The target is a DUF7884 domain-containing protein from Bacteria candidate phyla.

Target sequence: MIARLLPSPTAARAAAILREVFSGIQGPLSFRLWDGTGVPLSGDKPLCMVAIKSPEAFLHLIRNPSPYHFAEAYVQGKIDLEGDLFSVMPVANQLEEVRLPLLQKLRLVLSLWRR

Starting binder: SNEILSKAEKQELKDKYEEFAEIRAEHKAEIKELKKEGTKEAKKLIKAYKERIDDINDLMREIVEELAAQ

This is the structural model for those sequences.
């Protein structure tokens, strides 16, 4: 029997994955993780920051990245958007192009769900 | 995005399918135990396990579809 649901991934590990997965995103965007870790992606000075509040929110976004899933996560309070909200639109359009090969996605999901 | 998988990659997909099936069984067993508690916290965990089971079912379907396309 597995342990009850516990936060699994470290913020450092999640940061590395975000850099890998979103490396092609153009725009003044950064992430902030649940422990306060910052993850700048492109540009020298981010105008908008996506705050990812839990490892579970991180998994939902990485497993199926899309403007729809980011919007859903925002409505559900799993992420917050801070800063210049007008700068989000170009980044949102790019999210439909983010794809993980199936094997990489499966390895990621399992690593986040197991200790 | 490669449409053709190596023999090793196909085997890894099959192994992942079985891993997800095992995790799903463990989650179902945890839900059964949590239902005996009846607390608000247990109900929140049950919901979280059910959501994860839904995700597992989707991932297992993706694996089957990928293997069938090979």
């Amino acid at each position: 029997m597995i342990a009850r649901l516990l936060p699994s991934p470290t913020a450092a590990r999640a940061a590395a994955i975000l850099r890998e997965v979103f490396s092609g995103i153009q725009g003044p965007l950064s992430f902030r993780l649940w422990d306060g870790t910052g993850v700048p992606l492109s540009g020298d000075k981010p105008l908008c920051m996506v705050a990812i509040k839990s490892p579970e929110a991180f998994l939902h976004l990485i497993r199926n990245p899309s403007p729809y899933h980011f919007a859903e996560a925002y409505v559900q309070g799993k992420i917050d958007l801070e800063g210049d909200l007008f700068s989000v639109m170009p980044v949102a359009n790019q999210l439909e192009e983010v794809r993980l090969p199936l094997l990489q996605k499966l390895r990621l999901v399992l690593s986040l769900w197991r200790r | 995005s490669n449409e053709i998988l190596s023999k090793a990659e196909k085997q890894e997909l099959k192994d992942k399918y079985e891993e997800f099936a095992e995790i799903r069984a463990e989650h179902k067993a945890e839900i059964k135990e949590l239902k005996k508690e009846g607390t608000k916290e247990a109900k929140k965990l049950i919901k979280a396990y059910k959501e994860r089971i839904d995700d597992i079912n989707d991932l297992m379907r993706e694996i089957v579809e990928e293997l069938a396309a090979q």

Every structure and outcome here comes from computation, and no affinity has been measured.

Round 1 changes the binder's glutamate 37 to glutamine and arginine 52 to phenylalanine. Glu37 has no stable contact, while Arg52 rests against the target's Trp113. Under these mutations, predicted affinity hardly moves. The binder adopts a different pose, with Phe52 against the target's Leu103, Leu106, Arg107 and Leu110 and Gln37 still free. The new arrangement seems to trade one set of contacts for another. The starting design remains the template, the best design so far, on which each round builds.

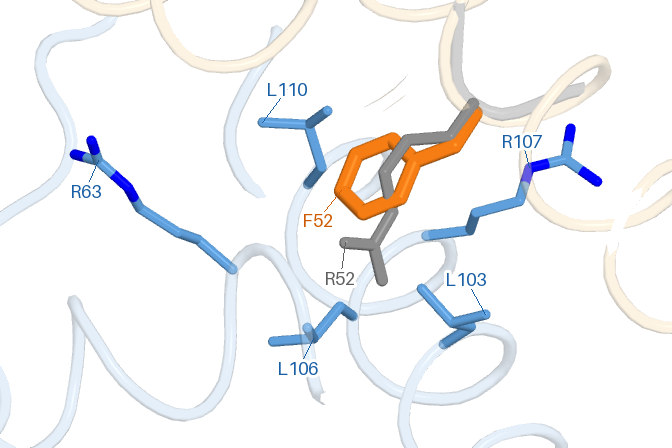
Arginine 52 to phenylalanine near the target's Leu103, Leu106, Arg107 and Leu110, with the old binder laid onto the new pose, the old side chain gray, the new one orange and target residues blue. Throughout, dashed lines are the polar contacts of just the one model drawn; the text counts only contacts that most of the models share.

Round 2 changes aspartate 55 to tryptophan and aspartate 58 to glutamate, both in the binder's second helix. Asp55 forms a salt bridge with the target's Arg63, and Asp58 has no lasting partner. This variant's engagement with the target likely intensifies, and it becomes the template. Trp55 settles among the target's Leu59, Ile62, Arg63, Val109 and Trp113, while Glu58 takes over the salt bridge. The pair plausibly covers a hydrophobic patch without giving up the charge pairing, though this round cannot divide the credit.

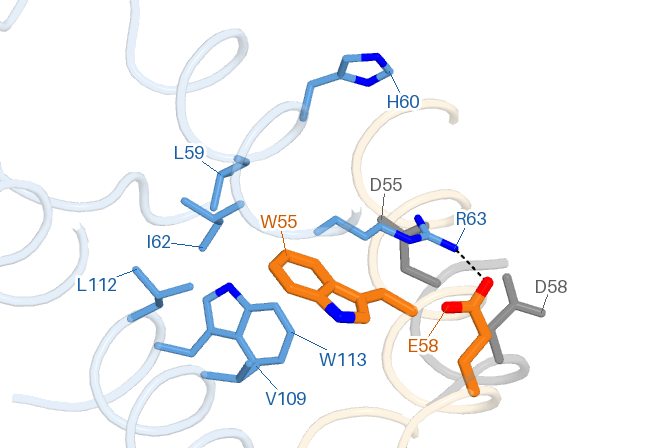
Aspartate 55 to tryptophan and aspartate 58 to glutamate, with the target's Leu59, Ile62, Arg63, Val109 and Trp113.

Round 3 changes glutamate 19 to leucine and glutamate 62 to serine. Glu19 only grazes the target's Leu110 and Arg114, while Glu62 touches its Leu102 and pairs with its Lys105. The affinity forecast is a steep decline from the template, and both mutations are dropped. No reliable pose emerges. Losing the salt bridge may matter, but either mutation could be responsible.

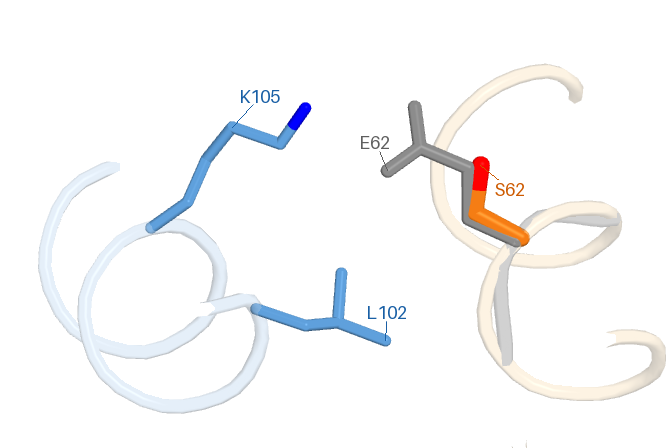
Glutamate 62 to serine, laid onto the earlier pose beside the target's Leu102 and Lys105.

Round 4 changes phenylalanine 20 to glutamate. In the binder's first helix, Phe20 lies against the target's Leu106, Val109, Leu110 and Trp113. In this variant, predicted recognition of the target is far poorer than in the template, so Phe20 stays. The model cannot place the binder with confidence, probably because a charged group is costly to bury among these oily side chains.

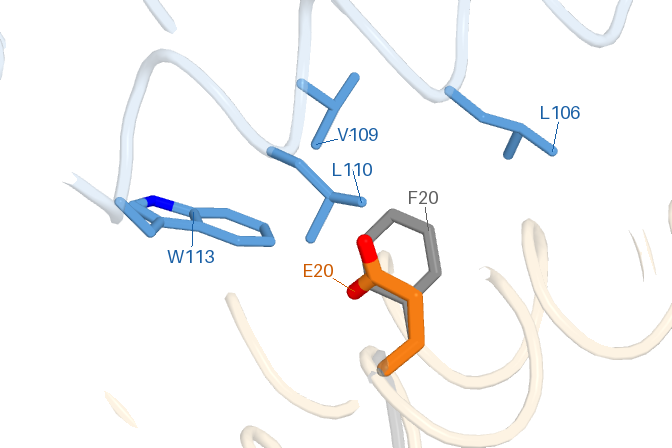
Phenylalanine 20 to glutamate, laid onto the earlier pose with the target's Leu106, Val109, Leu110 and Trp113.

Round 5 changes the binder's leucine 59 to tyrosine and isoleucine 63 to phenylalanine. Both original residues contact the target's Leu106, and Leu59 also reaches its Lys105 and Val109. Under this pair, predicted affinity falls sharply, and the template stands. Again there is no dependable pose. The aromatic rings may be too bulky for a space that suits aliphatic side chains.

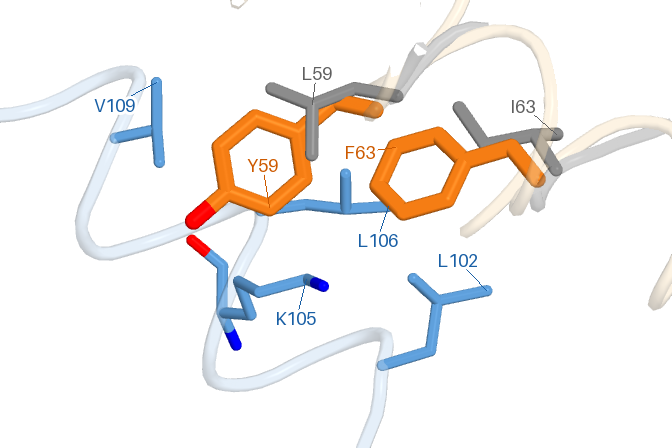
Leucine 59 to tyrosine and isoleucine 63 to phenylalanine, laid onto the earlier pose with the target's Leu102, Lys105, Leu106 and Val109.

Round 6 changes arginine 52 to asparagine. In the template, Arg52 leans on the target's Leu6 and Trp113. The variant's engagement likely strengthens, making it the new template. Asn52 keeps the Trp113 contact, and the binder's His27 now meets the target's Leu5 and Trp113. Meanwhile, the binder's Phe20 loses touch with Trp113, and its Leu59 with the target's Lys105. A small polar residue may leave more room for the target's N-terminal loop than arginine or phenylalanine does.

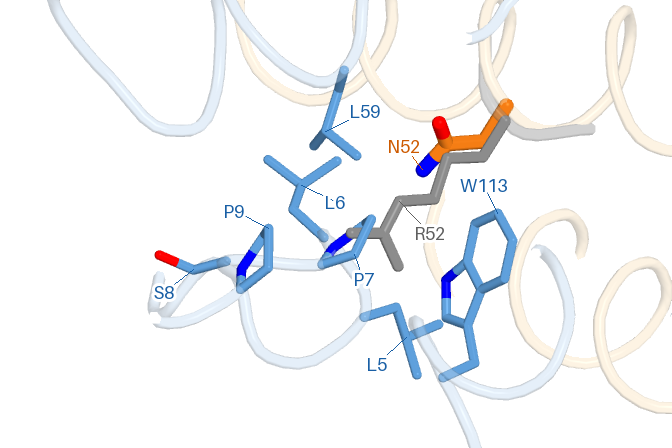
Arginine 52 to asparagine, with the target's Leu5, Leu6, Pro7 and Trp113.

Round 7 changes tryptophan 55 to glutamate. Trp55 is surrounded by the target's Ile62, Arg63, Val109, Leu112 and Trp113. The predicted result is a large drop in affinity, so the tryptophan is retained. No trustworthy pose remains. Glutamate could in principle pair with Arg63, but it apparently cannot replace the ring's broad hydrophobic surface.

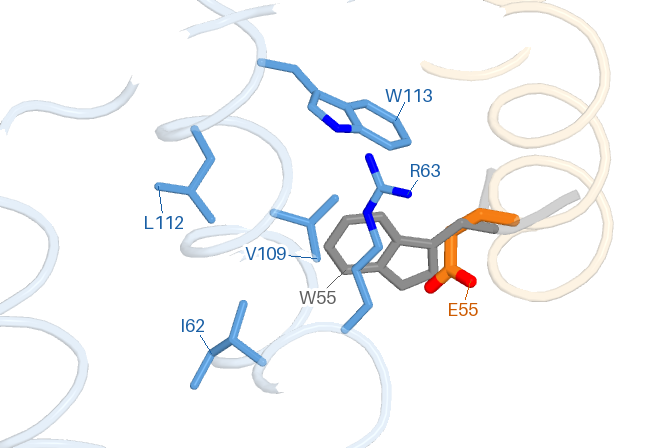
Tryptophan 55 to glutamate, with the target's Ile62, Arg63, Val109, Leu112 and Trp113.

Round 8 changes glutamate 33, a first-helix residue with no consistent target contact, to isoleucine. Modelled recognition is about equal to that of the template, which stays as it is. Ile33 finds no partner either, which probably explains the indifference.

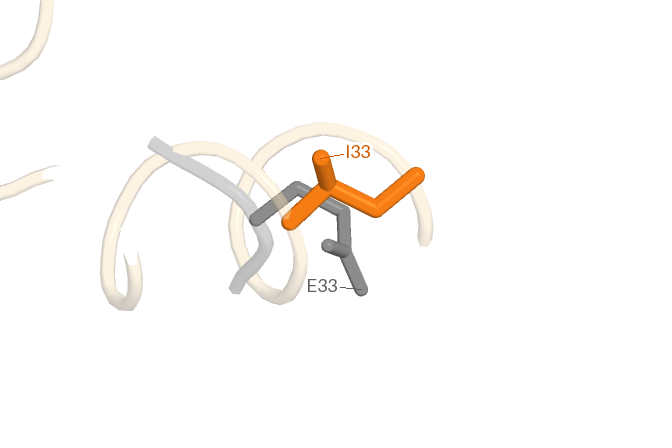
Glutamate 33 to isoleucine, with no target residue close enough to draw.

Round 9 changes leucine 45 to isoleucine. Leu45, in the second helix, just brushes the target's Leu6. Under this mutation, computed affinity moves far downward, and leucine is kept. The pose shifts, bringing Ile45 to the target's Arg99. The binder's Lys16, Ile23 and His27 part from the target's Arg107, Arg114 and Leu5, respectively. Isoleucine branches close to the backbone and might disturb the helix, but the original light contact does not explain so large an effect.

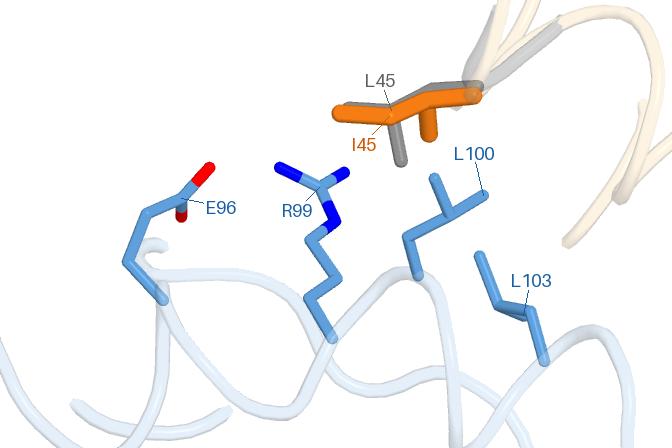
Leucine 45 to isoleucine near the target's Glu96, Arg99, Leu100 and Leu103, with the old binder laid onto the new pose.

Round 10 changes glutamate 12 to histidine. Glu12 sits against the target's Leu103 and forms a salt bridge with its Arg107. The variant's engagement likely fades, and it is set aside. His12 still touches Leu103, but the salt bridge is gone, suggesting that the negative charge is what counts here.

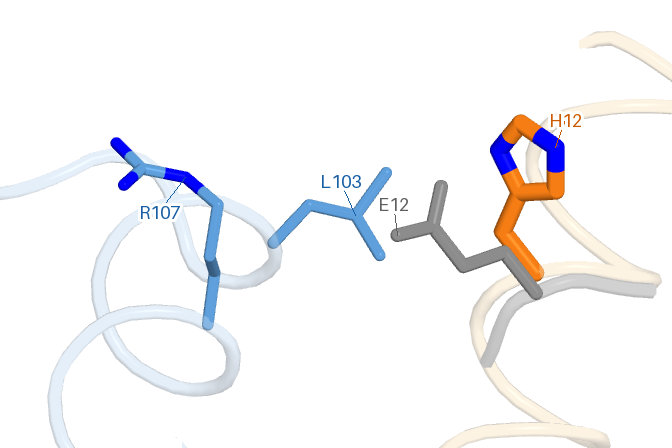
Glutamate 12 to histidine, with the target's Leu103 and Arg107.

Round 11 changes leucine 59 to tyrosine, this time alone. The binder's Leu59 nestles against the target's Leu106 and Val109. The affinity prediction shows a decline from the template, so leucine stays. The pose shifts, and Tyr59 only skims the target's Trp113. The binder's His27 loses the target's Leu5 and Trp113, and its Glu51 loses a backbone hydrogen bond to the target's Arg63. As in round 5, tyrosine seems to fit poorly where leucine sat.

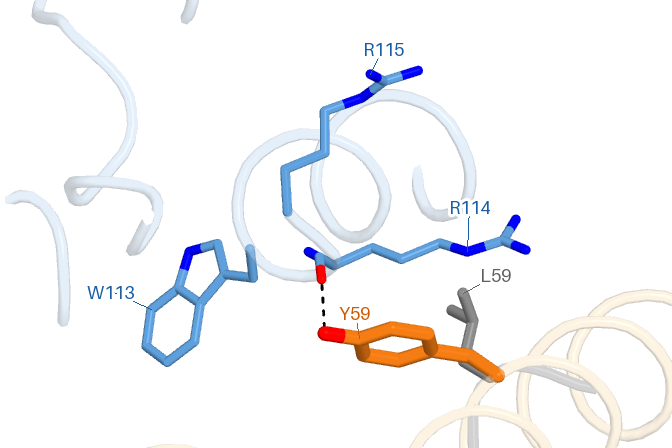
Leucine 59 to tyrosine near the target's Trp113, Arg114 and Arg115, with the old binder laid onto the new pose.

Round 12 changes glutamate 33 to isoleucine and tyrosine 49 to histidine. Glu33 has no regular partner, while Tyr49 lies on the target's Leu5 and Leu6. Predicted recognition improves, and this variant becomes the template. Ile33 now contacts the target's Arg4, and His49 its Leu5 and Pro7. The binder's Ile23 also reaches Leu5, while its Glu30 rests on Arg4 and hydrogen bonds to the Leu5 backbone. The target's loop appears to sit more snugly. Since Ile33 alone made no difference in round 8, His49 probably matters, either by itself or together with Ile33.

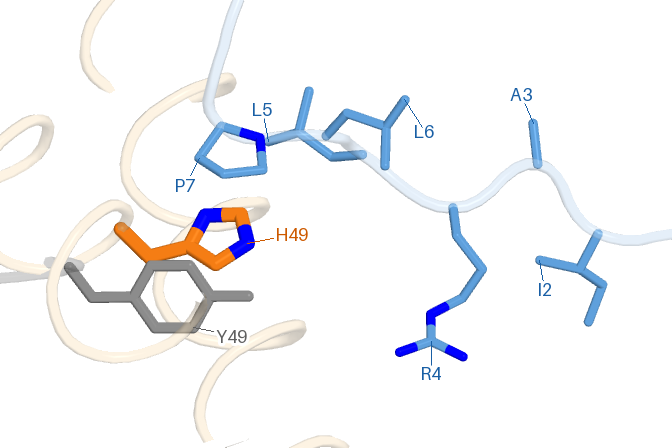
Tyrosine 49 to histidine, with the target's Arg4, Leu5, Leu6 and Pro7.

Round 13 changes histidine 49 to tyrosine and tryptophan 55 to aspartate, restoring both starting residues. His49 touches the target's Leu5 and Pro7, and Trp55 covers its Ile62, Arg63, Val109, Leu112 and Trp113. Under these mutations, expected affinity plunges, and neither is kept. Tyr49 contacts Leu5 and Leu6 and hydrogen bonds to the Leu5 backbone. Asp55 pairs with Arg63 but leaves the hydrophobic patch uncovered, and the binder's Ile23 and His27 lose Trp113. Round 7 makes the missing tryptophan a likely cause, though Tyr49 may contribute.

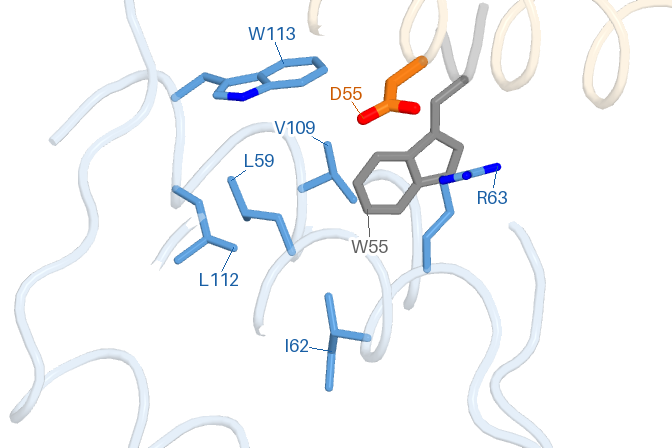
Tryptophan 55 to aspartate, with the target's Ile62, Arg63, Val109, Leu112 and Trp113.

Round 14 changes lysine 16 to glutamate. Lys16 stretches across the target's Leu106, Arg107 and Leu110. The variant's engagement likely remains steady, and the template is unchanged. Glu16 touches only Leu110. The binder's Glu19 gains a salt bridge to the target's Arg114 as its Glu26 loses one, and its Ile23 gives up some packing. A charge better suited to this arginine-rich surface may offset the lost contacts.

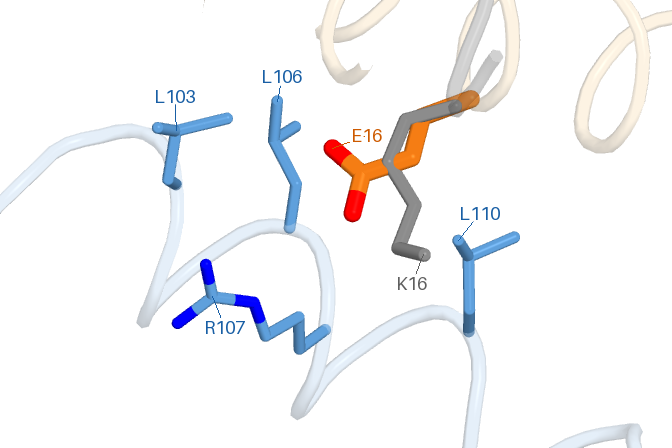
Lysine 16 to glutamate, with the target's Leu103, Leu106, Arg107 and Leu110.

Round 15 changes glutamate 62 to arginine. Glu62 forms a salt bridge with the target's Lys105. The forecast is a major loss of affinity, so glutamate stays. Arg62 touches the target's Leu102 but brings a positive charge close to Lys105. The pose shifts, placing the binder's Lys16 near the target's like-charged Arg114, which loses the binder's Ile23 and Glu26. Replacing attraction with repulsion is the likely cause, and round 3 is consistent with a need for an acid here.

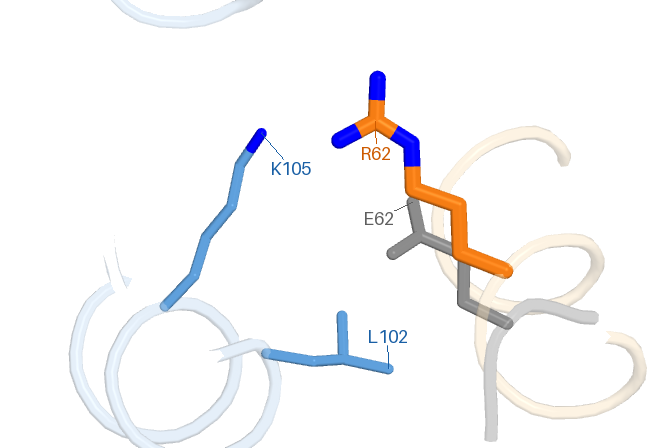
Glutamate 62 to arginine, with the target's Leu102 and Lys105.

Round 16 changes glutamate 30 to leucine and histidine 49 to leucine. Glu30 pairs with the target's Arg4 and hydrogen bonds to its Leu5 backbone, while His49 lies against its Leu5 and Pro7. Predicted recognition is poorer than in the template, and the variant is dropped. Leu30 contacts the target's Ile2 and Leu5, and Leu49 its Leu6. The binder's His27 and Asn52 gain hydrogen bonds to the Leu5 backbone, but its Ile33 and Glu37 lose Arg4. The loop may need polar partners as well as packing, although the two mutations cannot be separated.

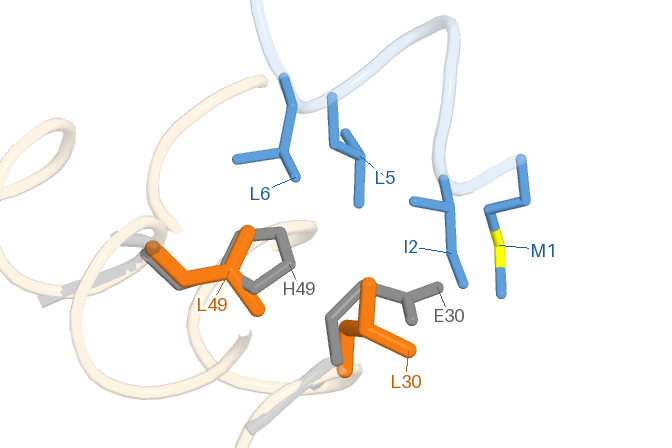
Glutamate 30 to leucine and histidine 49 to leucine near the target's Ile2, Leu5 and Leu6, with the old binder laid onto the new pose.

The best design overall is the round 12 template, which carries Ile33, His49, Asn52, Trp55 and Glu58. It has a confidently modelled interface and is predicted to bind far better than the starting binder.

Final binder: SNEILSKAEKQELKDKYEEFAEIRAEHKAEIKILKKEGTKEAKKLIKAHKENIDWINELMREIVEELAAQ

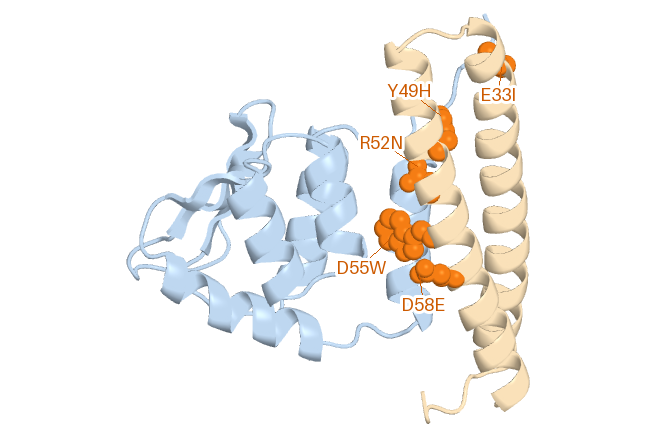
The whole final complex, with the target pale blue, the binder pale orange and the side chains that differ from the start as orange spheres.

For this target, the predictions favor a hydrophobic center. The binder's Phe20, Leu59 and Ile63 cover the target helix around Leu106, Val109 and Leu110, and the large ring of Trp55 spans the patch between the target's Ile62 and Trp113. Around that center they favor acids facing positive charges, most clearly binder Glu12 opposite target Arg107 and binder Glu62 opposite target Lys105. The binder's Glu58 and Glu30 make similar pairs with the target's Arg63 and Arg4, though neither was tested alone. Beside the target's N-terminal loop, the favored binder residues are a compact, polar Asn52 and His49 in company with Ile33.

The predictions argue against acids at binder positions 20 and 55, tyrosine at 59, a positive charge at 62, and even the seemingly mild swap of leucine for isoleucine at 45.